# An antibody Fv against a Penicillium PEBP-like protein

This site on a PEBP-like protein from Penicillium poses a problem of mixed chemistry. A binder has to cover hydrophobic side chains on a helix while also meeting loops that present charged groups and exposed backbone. Nothing here is measured at the bench: both the structures and the outcomes are computed by a predictive model.

Target sequence: MGILDYIQYGLGRALYPVRGHDSRQIIHHPAFKDVSAPNMLIEAPECGPSGSMMLPKHSGRGEDLLPELRWMPPESNEPVKEYVLICEDIDIPLPLVIHHGLFWAIPPSVTSAVPANVAAKPDVANQRRTDAGWRFIPNPMGTSYGGPAPPFGHGPHRYVFTIIALNDTLQFSEPEKASKDDIKNAMVGKVIGWGQWIGVFERIWGA

Starting Fv: VH: EVQLVQSGAEVKKPGASVKVSCKASGFNIASFDIHWVRQRPGQGLEWIGWILQKFGAEMFDPKFQGKARITVDASISTAYLELSRLRSDDTAVYYCSRSTLSYWGQGTLVTVSS VL: AVVMTQTPLSLPVTLGQPASISCKSSQSLLSSDGYNELNWFQQRPGQSPKRLIYLASDRVSGVPDRFSGSGSGTDFTLKISRVEAEDLGVYYCWQNFQDPYTFGQGTKLEIK

In silico complex, binder last:
């Protein structure tokens, strides 16, 4: 075991009780006040039902690949104009939630996501766009998407993939500079549906 | 897209120092362990060490301890390898890489000759 | 330090035939989470190394399926089921289980 692994284990064990930040998820923002329960199906066929373990290729142990996701539009009288997709780690050993990916300006015709959709070559990354033309908000690690990398010994982390349907597009004067908070505030009055799929990943010491 | 772009070739005399740069794009350089790897002419790969600036942690192969220094300037997204008291057998291509060596710089040739 | 020993150091091949490279570590690379911290790299002439296999047996996306990794603990193998001209170069195993991280000596894959 390398020194990084021992540092992670020591911190993971000491901070084990710091987890379970469910109330800090994006769905608890005032933008969701009129859609208090999920009304959209989202699934990850490579992994299985919500609560399934994510594969090594999806994690920092492997390639940080976005798991394939598929969703259905909400049952609603209002047409979808835009989707937002966010991956949140709600079990980090700090009293906060971080996003591993946050994508917006997803066209209403799109009902799936694969790694190629969230890739960003240099010619589009400076505009905070993916190769598919979606917009993204860099995660704290500075990537468009990052896979699970929980500390050894901190227990299982839940990576919550939330799909959000909007009845109007998000508009910014400088879209390439939008923050996570800007996205949340701009969704107020626009959310007509959401759904979640939860992936789990753990780095067990002594397995 | 993750990219690592290194500084150009260097020619140094024995006893000098050299500082090779590695500019990162597509990720926050302070959040990932940055590795340096050496390859002497006609020889295999040699791991030098890593730095993870976020946690103030580093590790070196003992044969480079005191010889190599790795630093990160997050404000310009750049990692550095500094080698001191250069000898002719320090002539090599030096690569930067990230985490499990999943992305590599193009390499920087450092030539040490009198 | 963990010593990584590759055999053979030079592997002459006929195109279209299989190739097999052994990597042995001086201690187990089996991590506390049940994965072997063993990687395989390819270096074509004049290029930077490229990772082919991680966690002993997981193929990097985009790497042809003629490459496979196997083994556990101290004994690992990289196989190429049908060698193509683009596969020529040097192959390295690398352990990231125990500091300092170490490479094998390399195996040069070359035409008979």
């Amino acid at each position: 075991m390398g020194i990084l692994d021992y540092i992670q284990y020591g911190l993971g064990r000491a901070l084990y009780p710091v987890r379970g930040h469910d109330s800090r998820q994006i769905i608890h923002h005032p933008a969701f006040k009129d859609v208090s329960a999920p009304n959209m199906l989202i699934e990850a066929p490579e992994c299985g039902p919500s609560g399934s373990m994510m594969l090594p290729k999806h994690s920092g142990r492997g390639e940080d690949l976005l798991p394939e996701l598929r969703w259905m539009p909400p049952e609603s009288n209002e047409p979808v104009k835009e989707y937002v997709l966010i991956c949140e780690d709600i079990d980090i050993p700090l009293p906060l939630v971080i996003h591993h990916g946050l994508f917006w300006a997803i066209p209403p015709s799109v009902t799936s996501a694969v790694p190629a959709n969230v890739a960003a070559k240099p010619d589009v990354a400076n505009q905070r766009r993916t190769d598919a033309g979606w917009r993204f908000i860099p995660n704290p690690m500075g990537t468009s998407y990052g896979g699970p990398a929980p500390p050894f010994g901190h227990g299982p982390h839940r990576y919550v993939f939330t799909i959000i349907a909007l009845n109007d597009t998000l508009q910014f004067s400088e879209p390439e500079k939008a923050s996570k908070d800007d996205i949340k505030n701009a969704m107020v009055g626009k959310v007509i549906g959401w759904g979640q799929w939860i992936g789990v990943f753990e780095r067990i010491w002594g397995a | 897209e993750v990219q690592l772009v290194q500084s150009g070739a260097e020619v140094k005399k024995p006893g000098a120092s050299v500082k090779v740069s590695c500019k990162a794009s597509g990720f926050n350089i302070a959040s990932f362990d940055i590795h340096w790897v050496r390859q002497r002419p006609g020889q295999g790969l040699e791991w030098i060490g890593w730095i993870l600036q976020k946690f103030g942690a580093e590790m070196f192969d003992p044969k480079f301890q005191g010889k190599a220094r790795i630093t990160v300037d997050a404000s310009i997204s750049t990692a550095y390898l500094e080698l001191s008291r250069l000898r002719s057998d320090d002539t090599a291509v030096y690569y930067c890489s990230r985490s499990t060596l999943s992305y590599w710089g193009q390499g920087t040739l450092v030539t040490v000759s009198s | 330090a963990v010593v990584m020993t590759q055999t053979p150091l030079s592997l002459p091949v006929t195109l279209g035939q299989p190739a097999s490279i052994s990597c042995k570590s001086s201690q187990s690379l089996l991590s506390s989470d049940g994965y072997n911290e063993l990687n395989w790299f390819q270096q074509r002439p004049g290029q930077s190394p490229k990772r082919l296999i991680y966690l002993a047996s997981d193929r990097v996306s985009g790497v042809p399926d003629r490459f496979s990794g196997s083994g556990s603990g101290t004994d690992f193998t990289l196989k190429i089921s049908r060698v193509e001209a683009e596969d020529l170069g040097v192959y390295y195993c690398w352990q990231n289980f125990q500091d300092p991280y170490t490479f094998g000596q390399g195996t040069k894959l070359e035409i008979k």

HC and LC mark the binder's heavy and light chains, each numbered sequentially, and residues with neither label belong to the target. Each candidate is built on the current lead and compared with it.

## CDR-H2 and the N-terminal helix

The first candidate is HC p.Leu52His, in CDR-H2, where the leucine rests against target Leu4. It outperforms the starting design in silico and becomes the current lead. The histidine keeps the Leu4 contact, while HC Phe55 now reaches Leu4 and Ile7, and LC Leu55 meets Pro56. The benefit may come from better seating of these other residues more than from the imidazole itself.

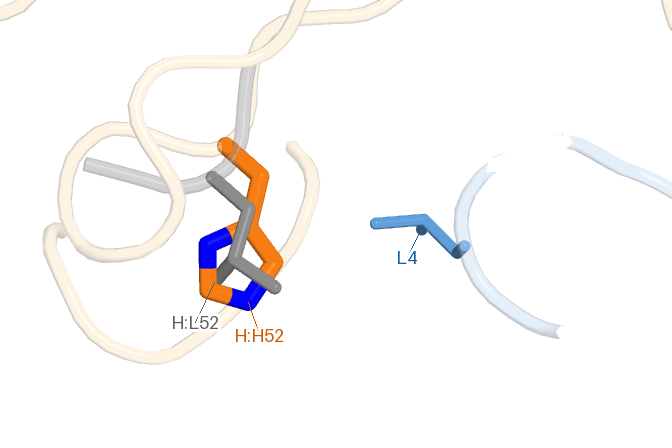
HC p.Leu52His beside target Leu4, with the old side chain gray, the new one orange and target residues blue, as in all the close-ups. Here and below, any dashes link polar atoms that lie close in one sampled model; a bond that most other predictions lack is treated as absent in the text.

## The light chain around Arg61 and Glu63

LC p.Asp33Phe replaces a CDR-L1 aspartate that forms a salt bridge with target Arg61. Predicted affinity falls sharply, and the lead stays. The model cannot place this variant reliably on the target. A bulky, neutral ring offers arginine no countercharge, which is a plausible cause.

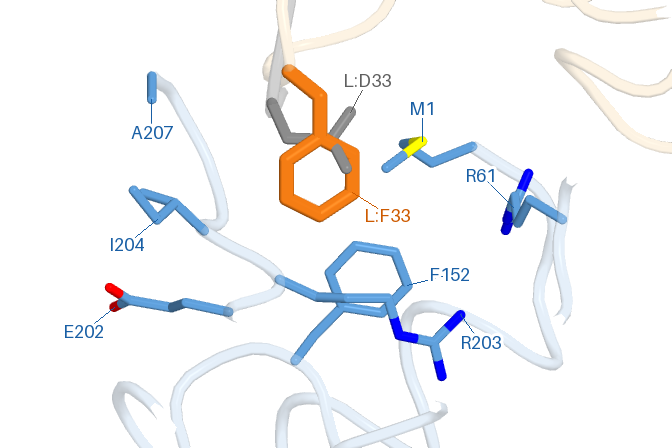
LC p.Asp33Phe with nearby target residues, including Arg61, Phe152, Arg203 and Ile204.

In LC p.Gly34Leu/p.Tyr54Thr, the CDR-L1 glycine has no consistent target contact, whereas the framework tyrosine lies across Lys57, Gly62 and Glu63 and hydrogen-bonds to Glu63. The pair is predicted to impair binding severely and is discarded. No dependable binding mode emerges. Threonine lacks tyrosine's reach and leucine could strain a loop shaped around glycine, so either may be responsible.

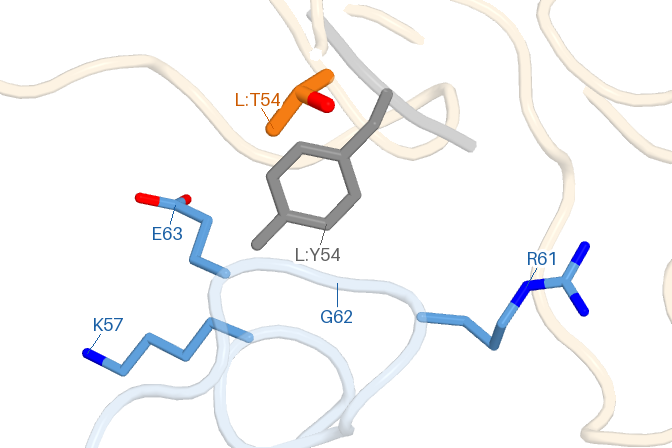
LC p.Tyr54Thr near target Lys57, Arg61, Gly62 and Glu63.

## CDR-H1 and the Met141 loop

HC p.Phe32Leu alters a CDR-H1 residue whose ring sits against target Met141. This candidate underperforms in silico and is not kept. The leucine makes no lasting contact, and HC Asn28 and HC Ser31 also lose their packing against Met141. Aromatic rings pair well with methionine's polarizable sulfur, and this one probably helps position the surrounding loop too.

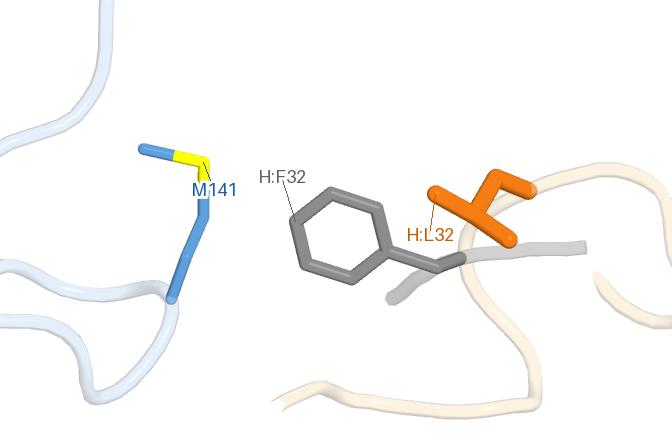
HC p.Phe32Leu next to target Met141.

Next comes HC p.Phe27Tyr/LC p.Tyr35Val. The CDR-H1 phenylalanine only grazes Met141, Gly142 and Thr143, while the CDR-L1 tyrosine leans on Pro56 and Arg61. Predicted affinity falls, leaving the lead in place. HC Tyr27 remains peripheral, and LC Val35 merely brushes Arg61. Packing is also lost between LC Leu55 and Pro56, and between HC Ser31 and Met141. Removing the light-chain ring looks the likelier cause, though neither substitution is tested alone.

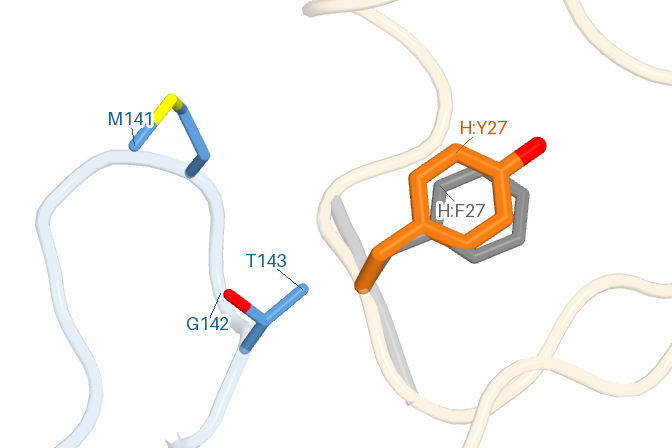
HC p.Phe27Tyr alongside target Met141, Gly142 and Thr143.

HC p.Ser31Asn/p.Phe55Tyr changes a CDR-H1 serine in contact with Met141 and the CDR-H2 phenylalanine covering Leu4 and Ile7. The combination is predicted to diminish binding and is set aside. HC Tyr55 retains both helix contacts, but HC Asn31 only skims Pro140 and Met141, and HC Asn28 no longer presses against the methionine. The losses cluster in CDR-H1, suggesting that the larger asparagine fits poorly there.

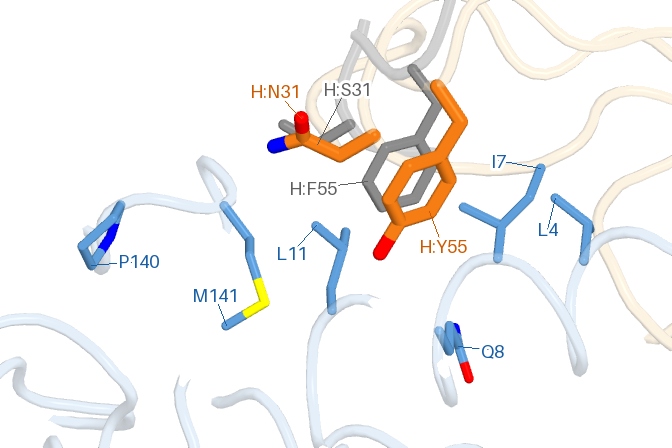
HC p.Ser31Asn/p.Phe55Tyr with target Pro140 and Met141, and Leu4, Ile7, Gln8 and Leu11.

## The two ends of the target chain

LC p.Ser32Gly removes a CDR-L1 side chain at the target's C-terminal tail, where the serine hydrogen-bonds to the Ile204 backbone and contacts Trp205 and Gly206. Predicted affinity rises, and this candidate takes over as the current lead. The glycine forms a main-chain hydrogen bond with Gly206, and neighboring LC Asp33 now settles against Ile204. A smaller, more flexible residue may let the loop approach the tail more closely.

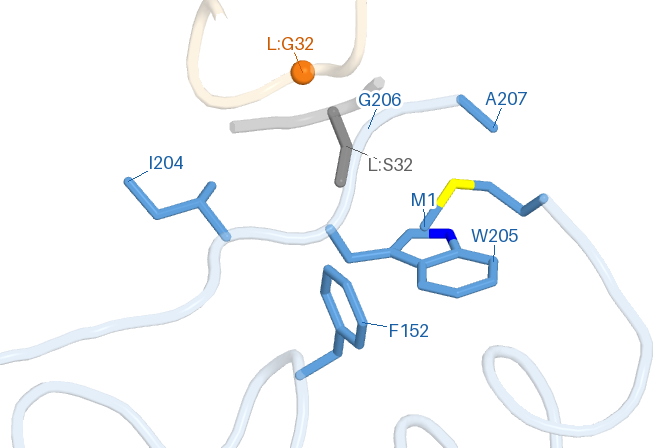
LC p.Ser32Gly near target Ile204, Trp205, Gly206 and Ala207.

HC p.Gln53Ala/LC p.Asp99Glu pairs a CDR-H2 glutamine that has no regular target partner with a CDR-L3 aspartate that touches Gly2 and hydrogen-bonds to the Ile3 backbone. In silico it underperforms the lead, so neither change is retained. LC Glu99 keeps the aspartate's interactions, HC Ala53 stays out of contact, and LC Asn96 gains a main-chain hydrogen bond with Met1. These contacts do not explain the decline.

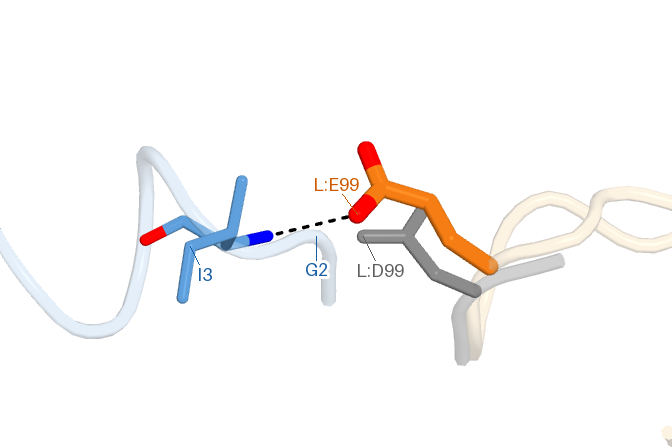
LC p.Asp99Glu beside target Gly2 and Ile3.

## The Arg61 and Met141 loops

LC p.Tyr54Ile/p.Arg59Gly replaces the tyrosine spanning Lys57, Gly62 and Glu63, along with a CDR-L2 arginine at the fringe of Glu63. Predicted affinity drops steeply, and the candidate is dropped. LC Ile54 reaches only Gly62 and has no hydroxyl for Glu63, while LC Gly59 stays marginal. LC Ser31 gains a hydrogen bond to Arg61 and LC Val60 meets Glu63, but LC Arg51 loses its bond to the Gly62 backbone and LC Asp33 its packing against Ile204. The missing tyrosine is a reasonable suspect, although removing a positive charge near Glu63 could contribute.

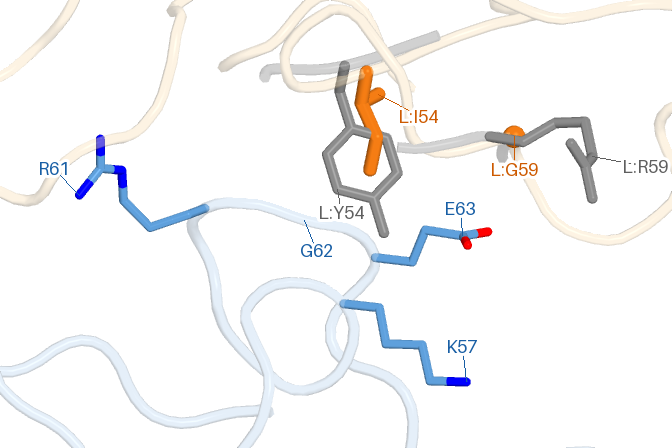
LC p.Tyr54Ile/p.Arg59Gly with target Lys57, Arg61, Gly62 and Glu63.

HC p.Phe32Gly/LC p.Asp33Glu removes the ring on Met141 and lengthens the acid that pairs with Arg61, lies against Ile204 and bonds to its backbone. The model predicts greatly impaired binding, so the lead stands. LC Glu33 preserves those interactions and even adds a salt bridge with Arg203. However, HC Gly32 loses hold of Met141, and packing disappears between HC Asp33 and Leu4 and between LC Phe97 and Met1. Since leucine at HC 32 is already unfavorable, glycine may account for much of the loss, but the glutamate cannot be cleared.

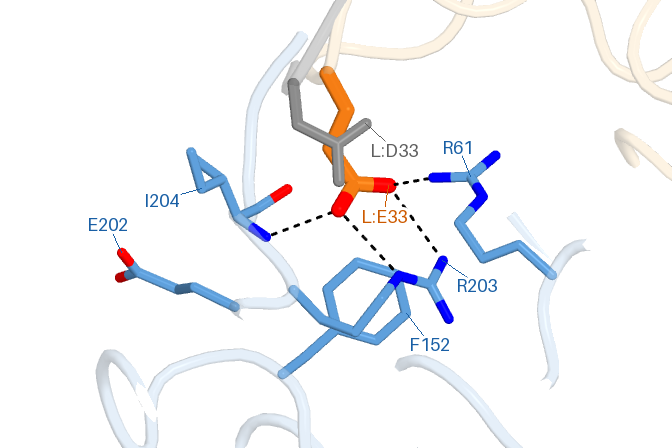
LC p.Asp33Glu among target residues including Arg61, Arg203 and Ile204.

HC p.Phe27Lys/LC p.Asp58Lys puts lysines at the edge of the interface, where the phenylalanine lightly contacts Met141 through Thr143 and the CDR-L2 aspartate grazes Pro56. This candidate underperforms by a wide margin in silico and is rejected. Its position on the target is uncertain, and such faint original contacts explain little. The phenylalanine may support CDR-H1 from within, or the charge reversal may be unwelcome near target Lys57.

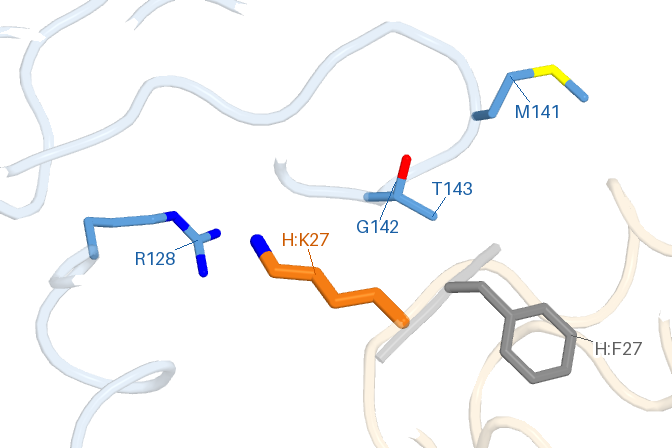
HC p.Phe27Lys, with the variant laid onto the earlier design's pose, near target Arg128, Met141, Gly142 and Thr143.

## The helix face around Leu4

In HC p.Asp33Val/p.Phe55Tyr, the CDR-H1 aspartate abuts Leu4 and the CDR-H2 phenylalanine covers Leu4 and Ile7. Together the substitutions are predicted to boost binding, and both enter the current lead. HC Tyr55 extends along the helix to Gln8 and Leu11, while HC Val33 has only a slight Leu4 contact and HC His52 loses its own. Wider helix coverage and removal of a charge beside a hydrophobic side chain could both help. The same tyrosine underperforms in silico when paired with HC p.Ser31Asn, so it cannot take the credit alone.

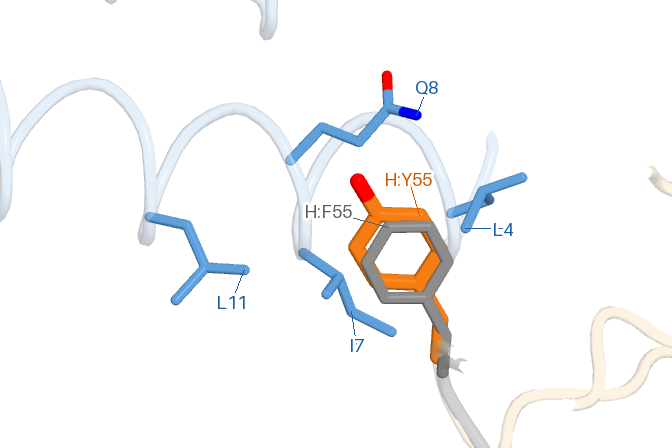
HC p.Phe55Tyr against target Leu4, Ile7, Gln8 and Leu11.

## The light-chain face of the interface

LC p.Gly32Ser restores the original serine where the lead's glycine now makes only glancing contact with Ile204, Gly206 and Ala207. Predicted affinity falls, so glycine stays. The serine touches Gly206 and hydrogen-bonds to the backbone of Ile204 and Gly206, but LC Asp33 loses its own bond to Ile204. Both comparisons at this position suggest that accommodating the aspartate is worth more than the serine's contacts.

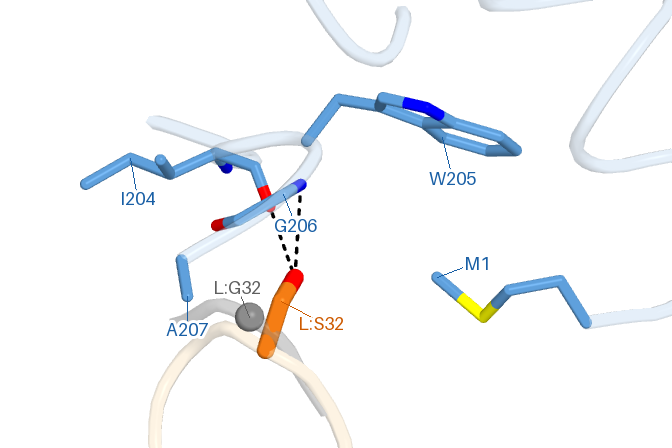
LC p.Gly32Ser near target Ile204, Trp205, Gly206 and Ala207.

LC p.Asp33Leu exchanges the aspartate engaging Arg61 and Ile204 for a nonpolar residue of similar shape. It is predicted to diminish binding drastically and is not adopted. The model finds no convincing arrangement of the complex. Since leucine fares poorly just as phenylalanine does, the missing carboxylate is a likelier explanation than bulk alone.

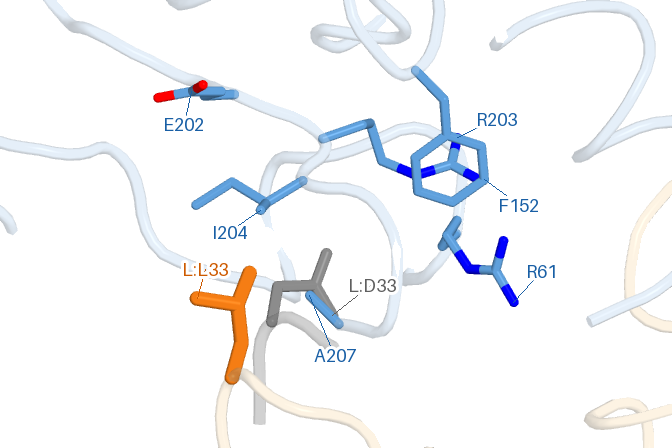
LC p.Asp33Leu with target residues including Arg61, Phe152, Arg203 and Ile204.

LC p.Tyr54Asp changes only the framework tyrosine that covers Lys57, Gly62 and Glu63 and hydrogen-bonds to the glutamate. Predicted affinity plunges, and the lead is retained. No trustworthy docking geometry results. Aspartate may repel Glu63, but threonine and isoleucine also appear in strongly disfavored candidates, pointing to the loss of the long, hydroxyl-bearing ring as a shared cause.

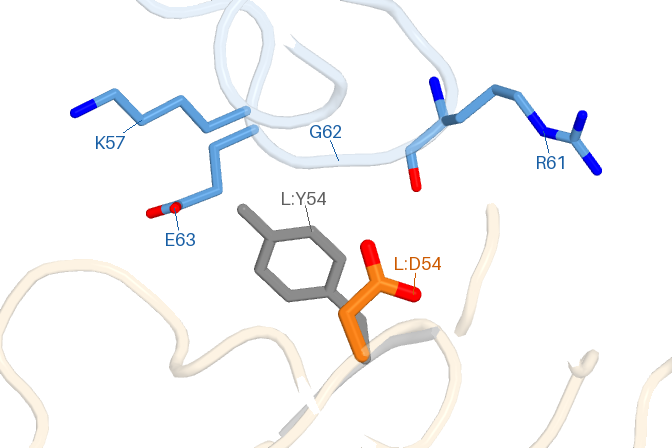
LC p.Tyr54Asp, with the variant laid onto the earlier design's pose, near target Lys57, Arg61, Gly62 and Glu63.

LC p.Gln98Met replaces a CDR-L3 glutamine that scarcely reaches Met1. Predicted affinity is essentially unchanged, and the lead keeps its glutamine. The methionine is equally remote from Met1, so side-chain polarity here probably matters little.

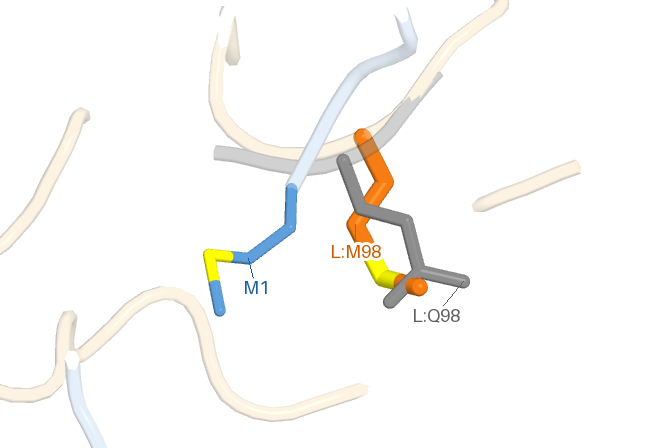
LC p.Gln98Met near target Met1.

## What this target asks of a binder

The best design overall carries HC p.Asp33Val/p.Leu52His/p.Phe55Tyr and LC p.Ser32Gly. It far outperforms the starting Fv in silico, with a confidently modelled interface.

Final Fv: VH: EVQLVQSGAEVKKPGASVKVSCKASGFNIASFVIHWVRQRPGQGLEWIGWIHQKYGAEMFDPKFQGKARITVDASISTAYLELSRLRSDDTAVYYCSRSTLSYWGQGTLVTVSS VL: AVVMTQTPLSLPVTLGQPASISCKSSQSLLSGDGYNELNWFQQRPGQSPKRLIYLASDRVSGVPDRFSGSGSGTDFTLKISRVEAEDLGVYYCWQNFQDPYTFGQGTKLEIK

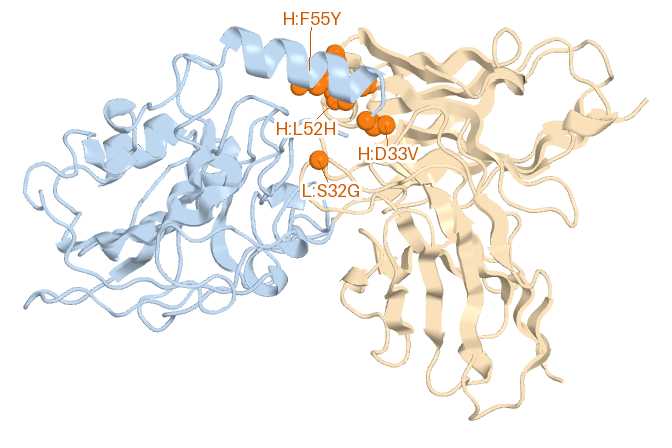
The whole final complex, with the target pale blue, the binder pale orange and side chains that differ from the start shown as orange spheres.

On the light chain, the predictions favor an aspartate at LC 33 for Arg61 and the Ile204 backbone, with glycine beside it at LC 32. They favor tyrosine at LC 54 to span Lys57, Gly62 and Glu63, and more tentatively at LC 35 over Pro56. LC Phe97 and LC Asp99 hold the target's N-terminal backbone in the model, while LC 98 tolerates methionine.

On the heavy chain, they favor an aromatic ring at HC 32 against Met141, supported by HC Asn28 and a small HC Ser31. The helix face from Ile3 to Leu11 is covered by HC Trp50, HC Met59 and HC Tyr55. Histidine is preferred to leucine at HC 52, and HC Tyr55 is supported only in combination with HC Val33.

The predictions argue against nonpolar residues at LC 33, shorter side chains at LC 54 or HC 32, and the lysine pair at HC 27 and LC 58. They also caution against valuing a new hydrogen bond or salt bridge when it comes with the loss of established contacts elsewhere.